Designing an antibody against PilT

How does an antibody hold a surface where charged and oily groups sit side by side? This site on the twitching motility protein PilT mixes lysines and acidic residues with methionines, isoleucines and stretches of accessible backbone. Covering the nonpolar parts can pay, but any polar group pulled out of water along with them needs a suitable partner.

The target sequence: MISIIAGPKGSGKTKKLINMANKDVESSKGNVIFVDDDKRHMYDLRHDLRFISMDEYPLKNADEFFGFLCGILSNDYDINKIYIDGLFKVMQANHDDIPKFIDKLKSISESYNIDFIMTISCTKNELNEDMHQYLI

The starting antibody Fv: VH: QVQLVQSGAEVKKPGSSVKVSCKASGGTLTGYYIHWVRQAPGQGLEWIGRIYPDSGKTNYNQKFKGRATITADKSTSTAYMELSSLRSEDTAVYYCARVPFFKTDDSDYWGQGTLVTVSS VL: QIQLTQSPSSLSASVGDRVTITCSASSSVLLVYWYQQKPGKAPKAWIYYADFLESGVPSRFSGSGSGTDYTLTISSLQPEDFATYYCQQRRRFPFTFGGGTKVEIK

This is the structural model for those sequences.
Amino acid sequence: MISIIAGPKGSGKTKKLINMANKDVESSKGNVIFVDDDKRHMYDLRHDLRFISMDEYPLKNADEFFGFLCGILSNDYDINKIYIDGLFKVMQANHDDIPKFIDKLKSISESYNIDFIMTISCTKNELNEDMHQYLI
Amino acid sequence: QVQLVQSGAEVKKPGSSVKVSCKASGGTLTGYYIHWVRQAPGQGLEWIGRIYPDSGKTNYNQKFKGRATITADKSTSTAYMELSSLRSEDTAVYYCARVPFFKTDDSDYWGQGTLVTVSS
Amino acid sequence: QIQLTQSPSSLSASVGDRVTITCSASSSVLLVYWYQQKPGKAPKAWIYYADFLESGVPSRFSGSGSGTDYTLTISSLQPEDFATYYCQQRRRFPFTFGGGTKVEIK
């Protein structure tokens, strides 16, 4: 299942995502992954979360990031939730690329029963209407 | 500031239809989802569906799909909910609500409610 | 569809009491929204994203929870807090409400 929290920078989205992930790992039957663009929030996350900092990986576009996620999933079939903070920044892409990327994630989410919970920093006009169905 | 003003109470016979209106004053319906929620006497809240007036896209509670039709007229800042094949259990107060979908849009606005009574 | 079970369905408490209302989902909802409804009035948005207070909501209100279990707490009940409180989930269609918790002041 795909879930998105959207809003402008500084609206508290990252803090909310961190709180959700920390509580989720306490009750999760599988592995919980938290992806961020750097290590700034690493100390706010529980140690039993699998934290991934994208500044350690020289990815250039959405297709490379999708391939990266597929690589993670191929090596760990116990993953049931992936939290992604700052999707535009993590995938180094424009908001126009997001609907196609989400469609790919939706296929993976349905096939492998994985929840993707993501934040997007944007203005209301930058958010494609196709994404409204995923907003929580 | 923004007010949602709904049409007046209605008394309907079983098998008929009702169309409730919801007009924004002091603001706009565009850029927001307009939700329809009902509350039977002494009961809780039940979500009927929503519309995004900008595009006309709708989402319905499956319970009401086929009977409920939600529309909006951007030029008059008015949303509508039509419920067909009315039954006595459709007796309720029907609310419209302007609901933000973005984190910084932090306030709902609800209409005053429209009582629809279905009796023979 | 996701069912939300609120507990208790009603309660009576004295001014100054601490009141806790629970909302339990049949499956994970990530967060809930809380509404306050006074008799004869439309619901008002009260708490969003499980724990953020709407503008004008007194600081004696708080929300918490994650996954399937959520709470609304009133730290020191006031006479104006007499109302019915509803939780709502928006993760999956249809959006669903809890059955409500009626709070009465003794």
């Amino acid at each position: 299942m795909i879930s998105i929290i959207a809003g402008p920078k500084g609206s508290g989205k990252t803090k909310k995502l961190i709180n959700m992930a920390n509580k989720d790992v306490e009750s999760s039957k599988g592995n919980v992954i938290f992806v961020d663009d750097d290590k700034r929030h690493m100390y706010d996350l529980r140690h039993d979360l699998r934290f991934i900092s994208m500044d350690e990986y020289p990815l250039k576009n959405a297709d490379e990031f999708f391939g990266f996620l597929c690589g993670i999933l191929s090596n760990d079939y116990d993953i049931n939730k992936i939290y992604i903070d700052g999707l535009f920044k993590v995938m180094q892409a424009n908001h126009d690329d997001i609907p196609k990327f989400i469609d790919k994630l939706k296929s993976i989410s349905e096939s492998y029963n994985i929840d993707f919970i993501m934040t997007i920093s944007c203005t209301k006009n930058e958010l494609n209407e196709d994404m409204h169905q995923y907003l929580i | 500031q923004v007010q949602l003003v709904q049409s007046g109470a209605e008394v309907k016979k079983p098998g008929s239809s009702v169309k409730v209106s919801c007009k924004a004053s002091g603001g706009t319906l565009t850029g927001y989802y307009i939700h329809w929620v009902r509350q039977a006497p002494g009961q809780g809240l039940e979500w009927i569906g929503r519309i995004y007036p900008d595009s006309g896209k709708t989402n319905y509670n499956q319970k009401f799909k086929g009977r409920a039709t939600i529309t909006a007229d951007k030029s008059t800042s008015t949303a509508y909910m039509e419920l067909s094949s009315l039954r006595s259990e459709d007796t309720a107060v029907y609310y419209c609500a302007r609901v933000p979908f973005f984190k910084t849009d932090d306030s709902d606005y609800w209409g005053q409610g429209t009582l629809v009574t279905v009796s023979s | 569809q996701i069912q939300l079970t609120q507990s208790p369905s009603s309660l009576s408490a004295s001014v100054g009491d601490r009141v806790t209302i629970t909302c339990s989902a049949s499956s994970s909802v990530l967060l809930v929204y809380w509404y306050q409804q006074k008799p004869g009035k439309a619901p008002k948005a009260w708490i969003y994203y499980a724990d953020f207070l709407e503008s004008g909501v007194p600081s004696r209100f708080s929300g918490s929870g994650s996954g399937t279990d959520y709470t609304l707490t009133i730290s020191s009940l006031q006479p104006e807090d007499f109302a019915t409180y509803y939780c709502q989930q928006r993760r999956r269609f249809p959006f669903t409400f809890g059955g409500g918790t009626k709070v009465e002041i003794k």

Numbering runs sequentially along each chain and follows no antibody scheme. Antibody residues are labelled heavy-chain or light-chain, and all others belong to PilT. Each design is made from the current lead and compared with it, beginning with the starting Fv. All structures and binding effects here are computed, and confirming them would take experiments.

Design 1. Light-chain L31D + R92W comes out far behind in the prediction. In the lead, light-chain L31 only grazes PilT's K16 and I136, while light-chain R92 rests against M1. The variant has no reliable modelled pose, so its new contacts are unknown. A charge beside I136 or a bulky ring beside M1 could be costly, but the two changes cannot be judged separately.

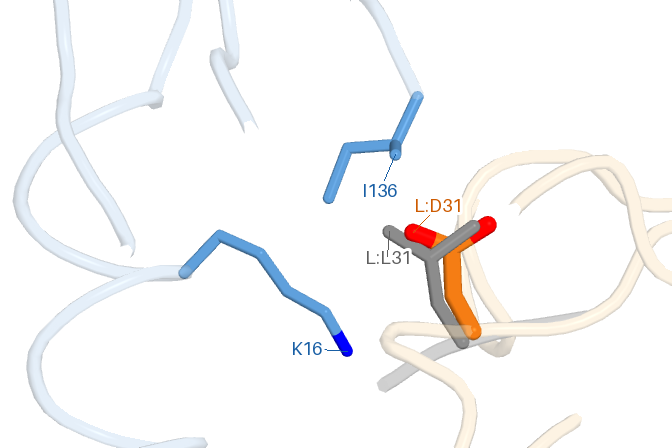
Light-chain L31D is overlaid on the earlier design's pose near PilT's K16 and I136, with the old side chain gray, the new one orange and target residues blue. Each close-up shows one of several predicted models, with close polar atoms joined by dashes; a bond that most other predictions lack is treated as absent in the text.

Design 2. Heavy-chain D105W is predicted to destabilize the complex severely. This CDR-H3 aspartate forms a salt bridge with PilT's K124. Tryptophan removes the negative charge and demands much more room, and either effect could matter. Because the variant cannot be placed on the target with confidence, the cause stays uncertain.

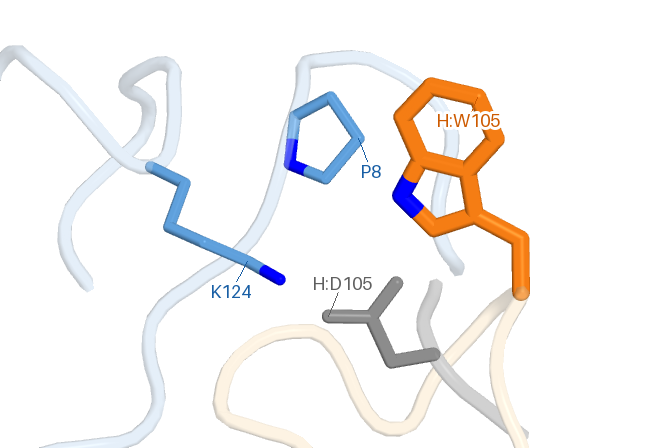
Heavy-chain D105W is overlaid on the earlier design's pose beside PilT's P8 and K124.

Design 3. Heavy-chain Y33R + K103L leaves the prediction about level, and the starting Fv remains the lead. Heavy-chain Y33 lies against PilT's H132 and hydrogen bonds to it, whereas arginine bonds to that residue's backbone. At heavy-chain 103, leucine gives up lysine's hydrogen bond to the S11 backbone, but retains contact with I5, S11 and K13 and reaches G12 and K16. Its backbone bond with A6 also survives. With further contacts appearing elsewhere, gains and losses may simply cancel.

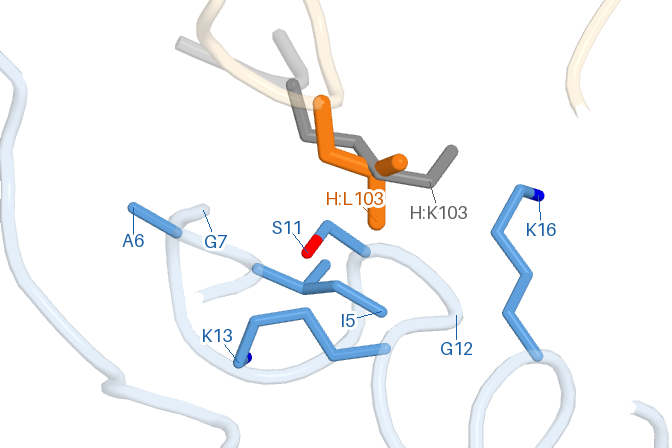
Heavy-chain K103L is shown among PilT's I5, A6, S11, G12, K13 and K16.

Design 4. Heavy-chain F101I comes out far ahead in the prediction and becomes the current lead. The phenylalanine in CDR-H3 touches PilT's K124, H132 and L135; isoleucine keeps K124 and H132. Elsewhere, heavy-chain T104 meets K16, light-chain L31 meets M20, and light-chain D51 hydrogen bonds to N19. Meanwhile heavy-chain G31 and K103 lose their backbone bonds to K124 and A6, and heavy-chain F102 leaves P8. The smaller, branched side chain may let the whole antibody settle differently, although these exchanges alone do not explain so large a gain.

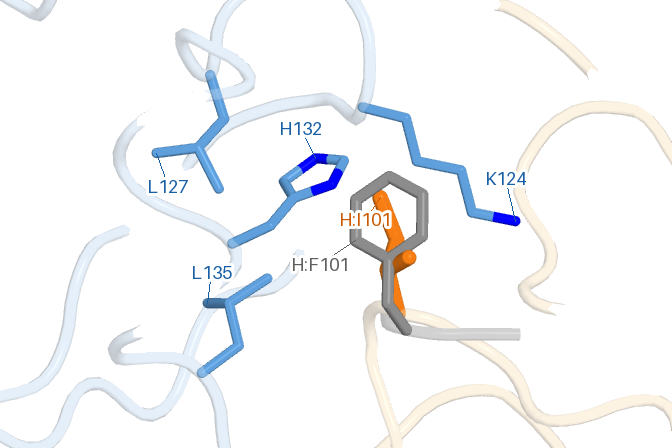
Heavy-chain F101I is shown with PilT's K124, L127, H132 and L135.

Design 5. With heavy-chain G31D, the antibody falls behind in the prediction. Glycine in CDR-H1 makes only glancing contact with PilT's K124. Aspartate sits against that lysine but forms no salt bridge, and light-chain D51 loses its hydrogen bond to N19. One reading is that the carboxylate sheds some water without getting a well-placed partner in return.

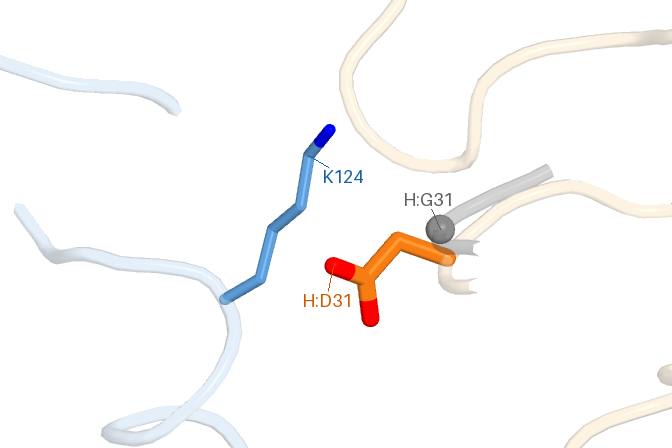
Heavy-chain G31D is shown next to PilT's K124.

Design 6. Light-chain R91Y makes little difference to predicted binding and is not kept. The CDR-L3 arginine leans on PilT's M1, hydrogen bonds to S3 and forms a salt bridge with D115. Tyrosine preserves only the M1 contact. This suggests that the polar links bring little net benefit here, perhaps because water serves those groups nearly as well.

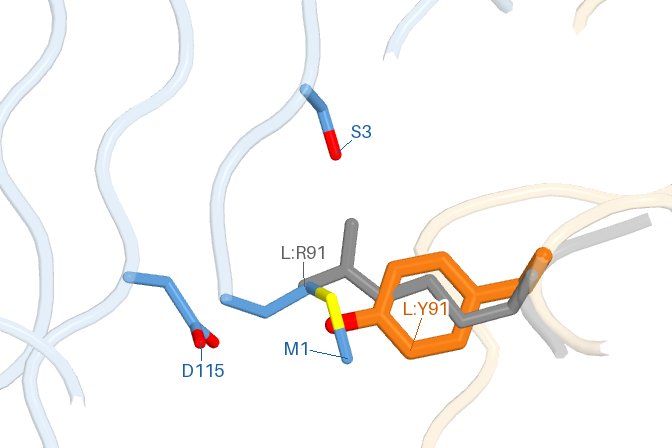
Light-chain R91Y is shown with PilT's M1, S3 and D115.

Design 7. Heavy-chain Y52K + F102Q is predicted to destabilize the complex greatly. In the lead, heavy-chain Y52 covers PilT's E129 and H132, while heavy-chain F102 nestles among A6, G7, C122, T123, K124 and L127. Both aromatic rings give way to flexible polar side chains, and no dependable pose emerges. Lost packing is a plausible cause, but this pair does not reveal each change's share.

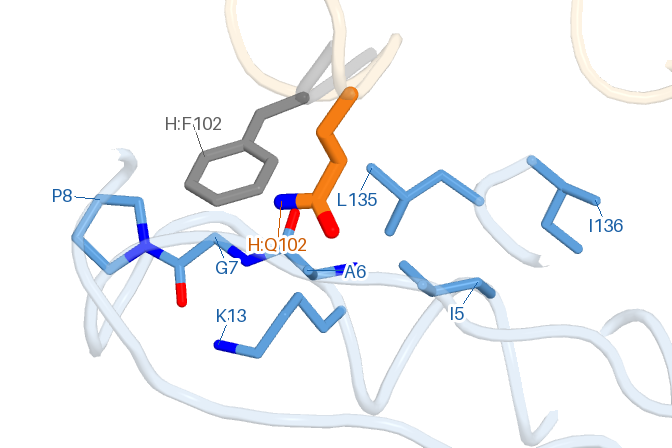
Heavy-chain F102Q is overlaid on the earlier design's pose near PilT's I5, A6, G7, P8, L135 and I136.

Design 8. Heavy-chain F102Q alone lands far behind the lead in the prediction. Glutamine still touches PilT's A6, T123 and K124, and adds a hydrogen bond to the K124 backbone. However, it loses G7, C122 and L127, and light-chain Y48 parts from K16. The new bond apparently cannot replace a broad nonpolar ring filling the space between these target loops.

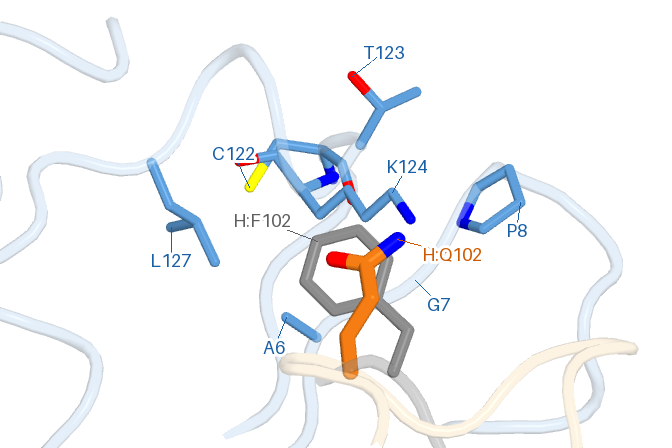
Heavy-chain F102Q is shown among PilT's A6, G7, C122, T123, K124 and L127.

Design 9. For heavy-chain Y52D, the prediction is a strongly destabilized complex. Where the CDR-H2 tyrosine lies across PilT's E129 and H132, aspartate hydrogen bonds to H132 but brings its negative charge close to that of E129. Heavy-chain Y33 also loses its hold on H132, and heavy-chain I101 leaves K124. Repulsion and lost packing probably outweigh the gains, which include a bond from heavy-chain T104 to the A6 backbone.

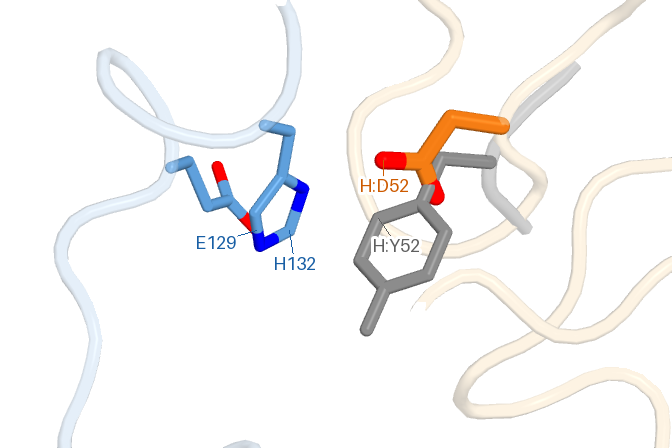
Heavy-chain Y52D is shown beside PilT's E129 and H132.

Design 10. Light-chain F52W is predicted to stabilize the complex, and it joins heavy-chain F101I in the current lead. Phenylalanine in CDR-L2 touches PilT's K16 and N19, whereas tryptophan spans G12 and K16. That lysine changes partners, losing heavy-chain T104 and light-chain Y48 while gaining a salt bridge with light-chain D51 and a hydrogen bond to the backbone of light-chain Y49. Light-chain D51 releases N19, and light-chain L31 reaches I136. The larger ring may help partly by organizing its neighbors around K16.

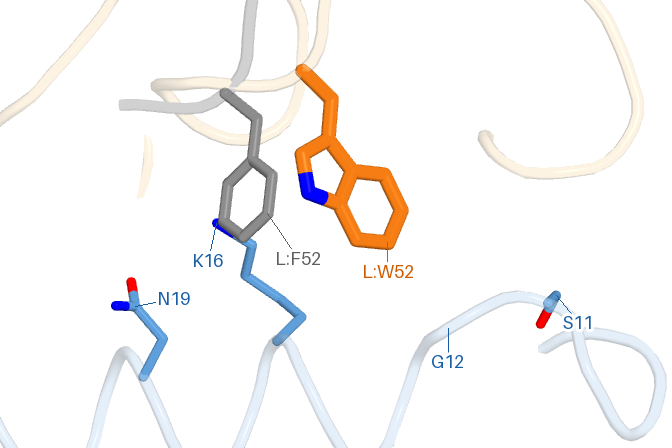
Light-chain F52W is shown with PilT's S11, G12, K16 and N19.

Design 11. Heavy-chain G31D, now made in the updated lead, comes out about even in the prediction and is not carried forward. Aspartate again rests on PilT's K124, which glycine scarcely reaches. This time heavy-chain D105 gains a salt bridge to K124 as heavy-chain I101 loses contact with it. Set beside design 5, this suggests that the cost of a change depends on the rest of the interface.

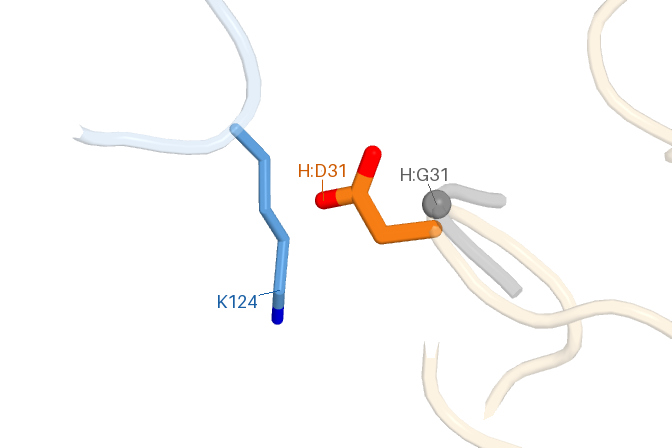
Heavy-chain G31D is drawn with PilT's K124.

Design 12. Heavy-chain G31Y + T104V comes out ahead in the prediction, so both changes enter the current lead. Tyrosine extends over PilT's K124 and N125, offering surface that glycine lacks. Valine resembles threonine with a methyl in place of the hydroxyl, and it adds I5 and K13 to the existing S11 contact. Heavy-chain D105 gains P8, while light-chain L31, Y49 and S66 lose contact with I136, I5 and K23, respectively. Broader packing by the heavy chain is a likely explanation, though neither change can take the credit alone.

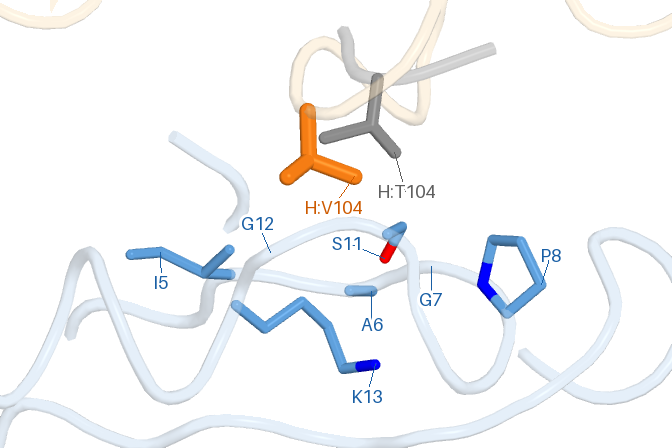
Heavy-chain T104V is shown among PilT's I5, A6, P8, S11 and K13.

Design 13. Light-chain L30T puts the antibody far behind in the prediction. The CDR-L1 leucine sits on a nonpolar patch formed by PilT's M20 and I117. Threonine is shorter and more polar, so it probably covers that patch poorly. The variant's pose is too uncertain to say what it actually touches.

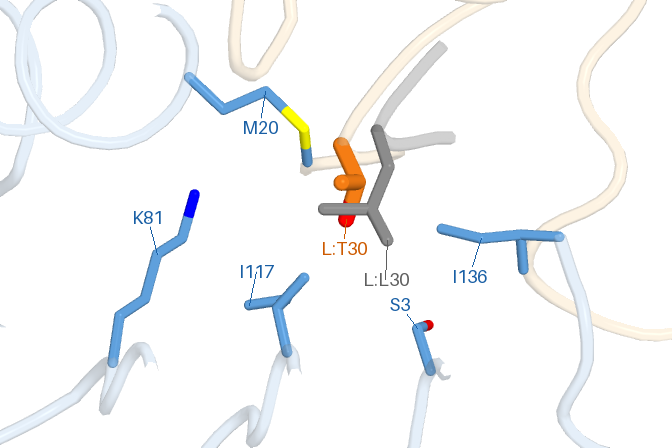
Light-chain L30T is shown with PilT's S3, M20, K81, I117 and I136.

Design 14. Light-chain D51F is predicted to destabilize the complex sharply. In the lead, this aspartate forms salt bridges with K16 and K23 on a PilT helix. Phenylalanine offers those lysines no countercharge and adds bulk beside them. That is a reasonable explanation, but there is no trustworthy pose to check it against.

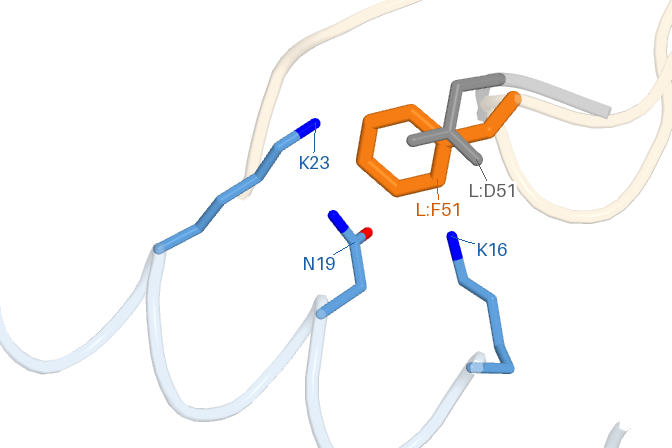
Light-chain D51F is overlaid on the earlier design's pose beside PilT's K16, N19 and K23.

Design 15. Light-chain R92H roughly ties with the lead in the prediction, and arginine stays. Both side chains rest against PilT's M1. The contact seems to need neither arginine's full length nor its permanent charge.

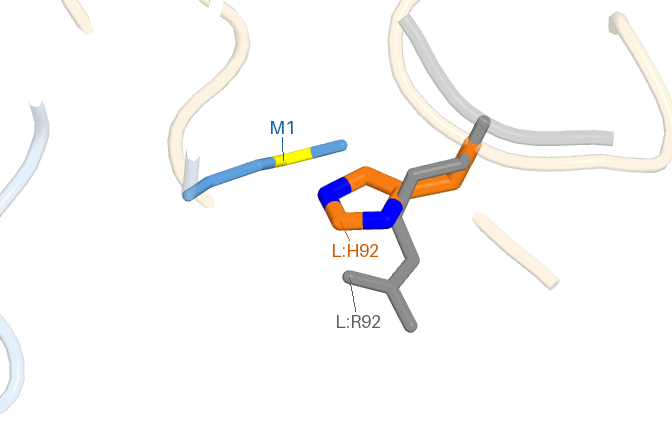
Light-chain R92H is shown next to PilT's M1.

The best design overall is design 12, which carries heavy-chain G31Y + F101I + T104V and light-chain F52W. It comes out far ahead of the starting Fv in the prediction, and its interface is modelled with confidence.

Its sequence: VH: QVQLVQSGAEVKKPGSSVKVSCKASGGTLTYYYIHWVRQAPGQGLEWIGRIYPDSGKTNYNQKFKGRATITADKSTSTAYMELSSLRSEDTAVYYCARVPIFKVDDSDYWGQGTLVTVSS VL: QIQLTQSPSSLSASVGDRVTITCSASSSVLLVYWYQQKPGKAPKAWIYYADWLESGVPSRFSGSGSGTDYTLTISSLQPEDFATYYCQQRRRFPFTFGGGTKVEIK

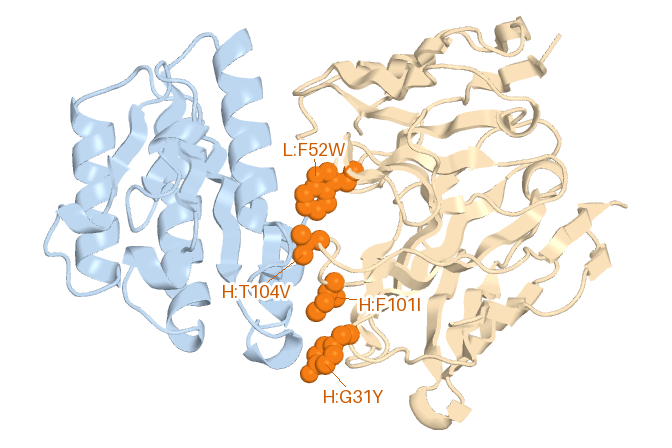
The whole final complex shows PilT in pale blue and the antibody in pale orange, with side chains that differ from the start as orange spheres.

What does PilT want from a binder? In CDR-H3, the predictions favor nonpolar side chains of particular shapes. Heavy-chain 102 does best with phenylalanine between the target's A6–G7 and C122–L127 segments, while heavy-chain 101 prefers isoleucine to a ring. Nearby, they favor tyrosine at heavy-chain 52 over E129 and H132, and, as a pair, tyrosine at heavy-chain 31 and valine at heavy-chain 104.

Across the interface, the predictions favor leucine at light-chain 30 against M20 and I117, aspartate at light-chain 51 to pair with K16 and K23, and tryptophan at light-chain 52 against G12 and K16. Light-chain 91 and 92 look more forgiving, accepting tyrosine and histidine respectively while keeping contact with M1.

The predictions argue against an acid facing E129, polar replacements at heavy-chain 102 or light-chain 30, and large aromatics in place of aspartate at heavy-chain 105 or light-chain 51. They also give no reward for aspartate at heavy-chain 31, despite the neighboring lysine. Overall, they favor well-fitted nonpolar packing, with charges placed where they can meet a partner directly.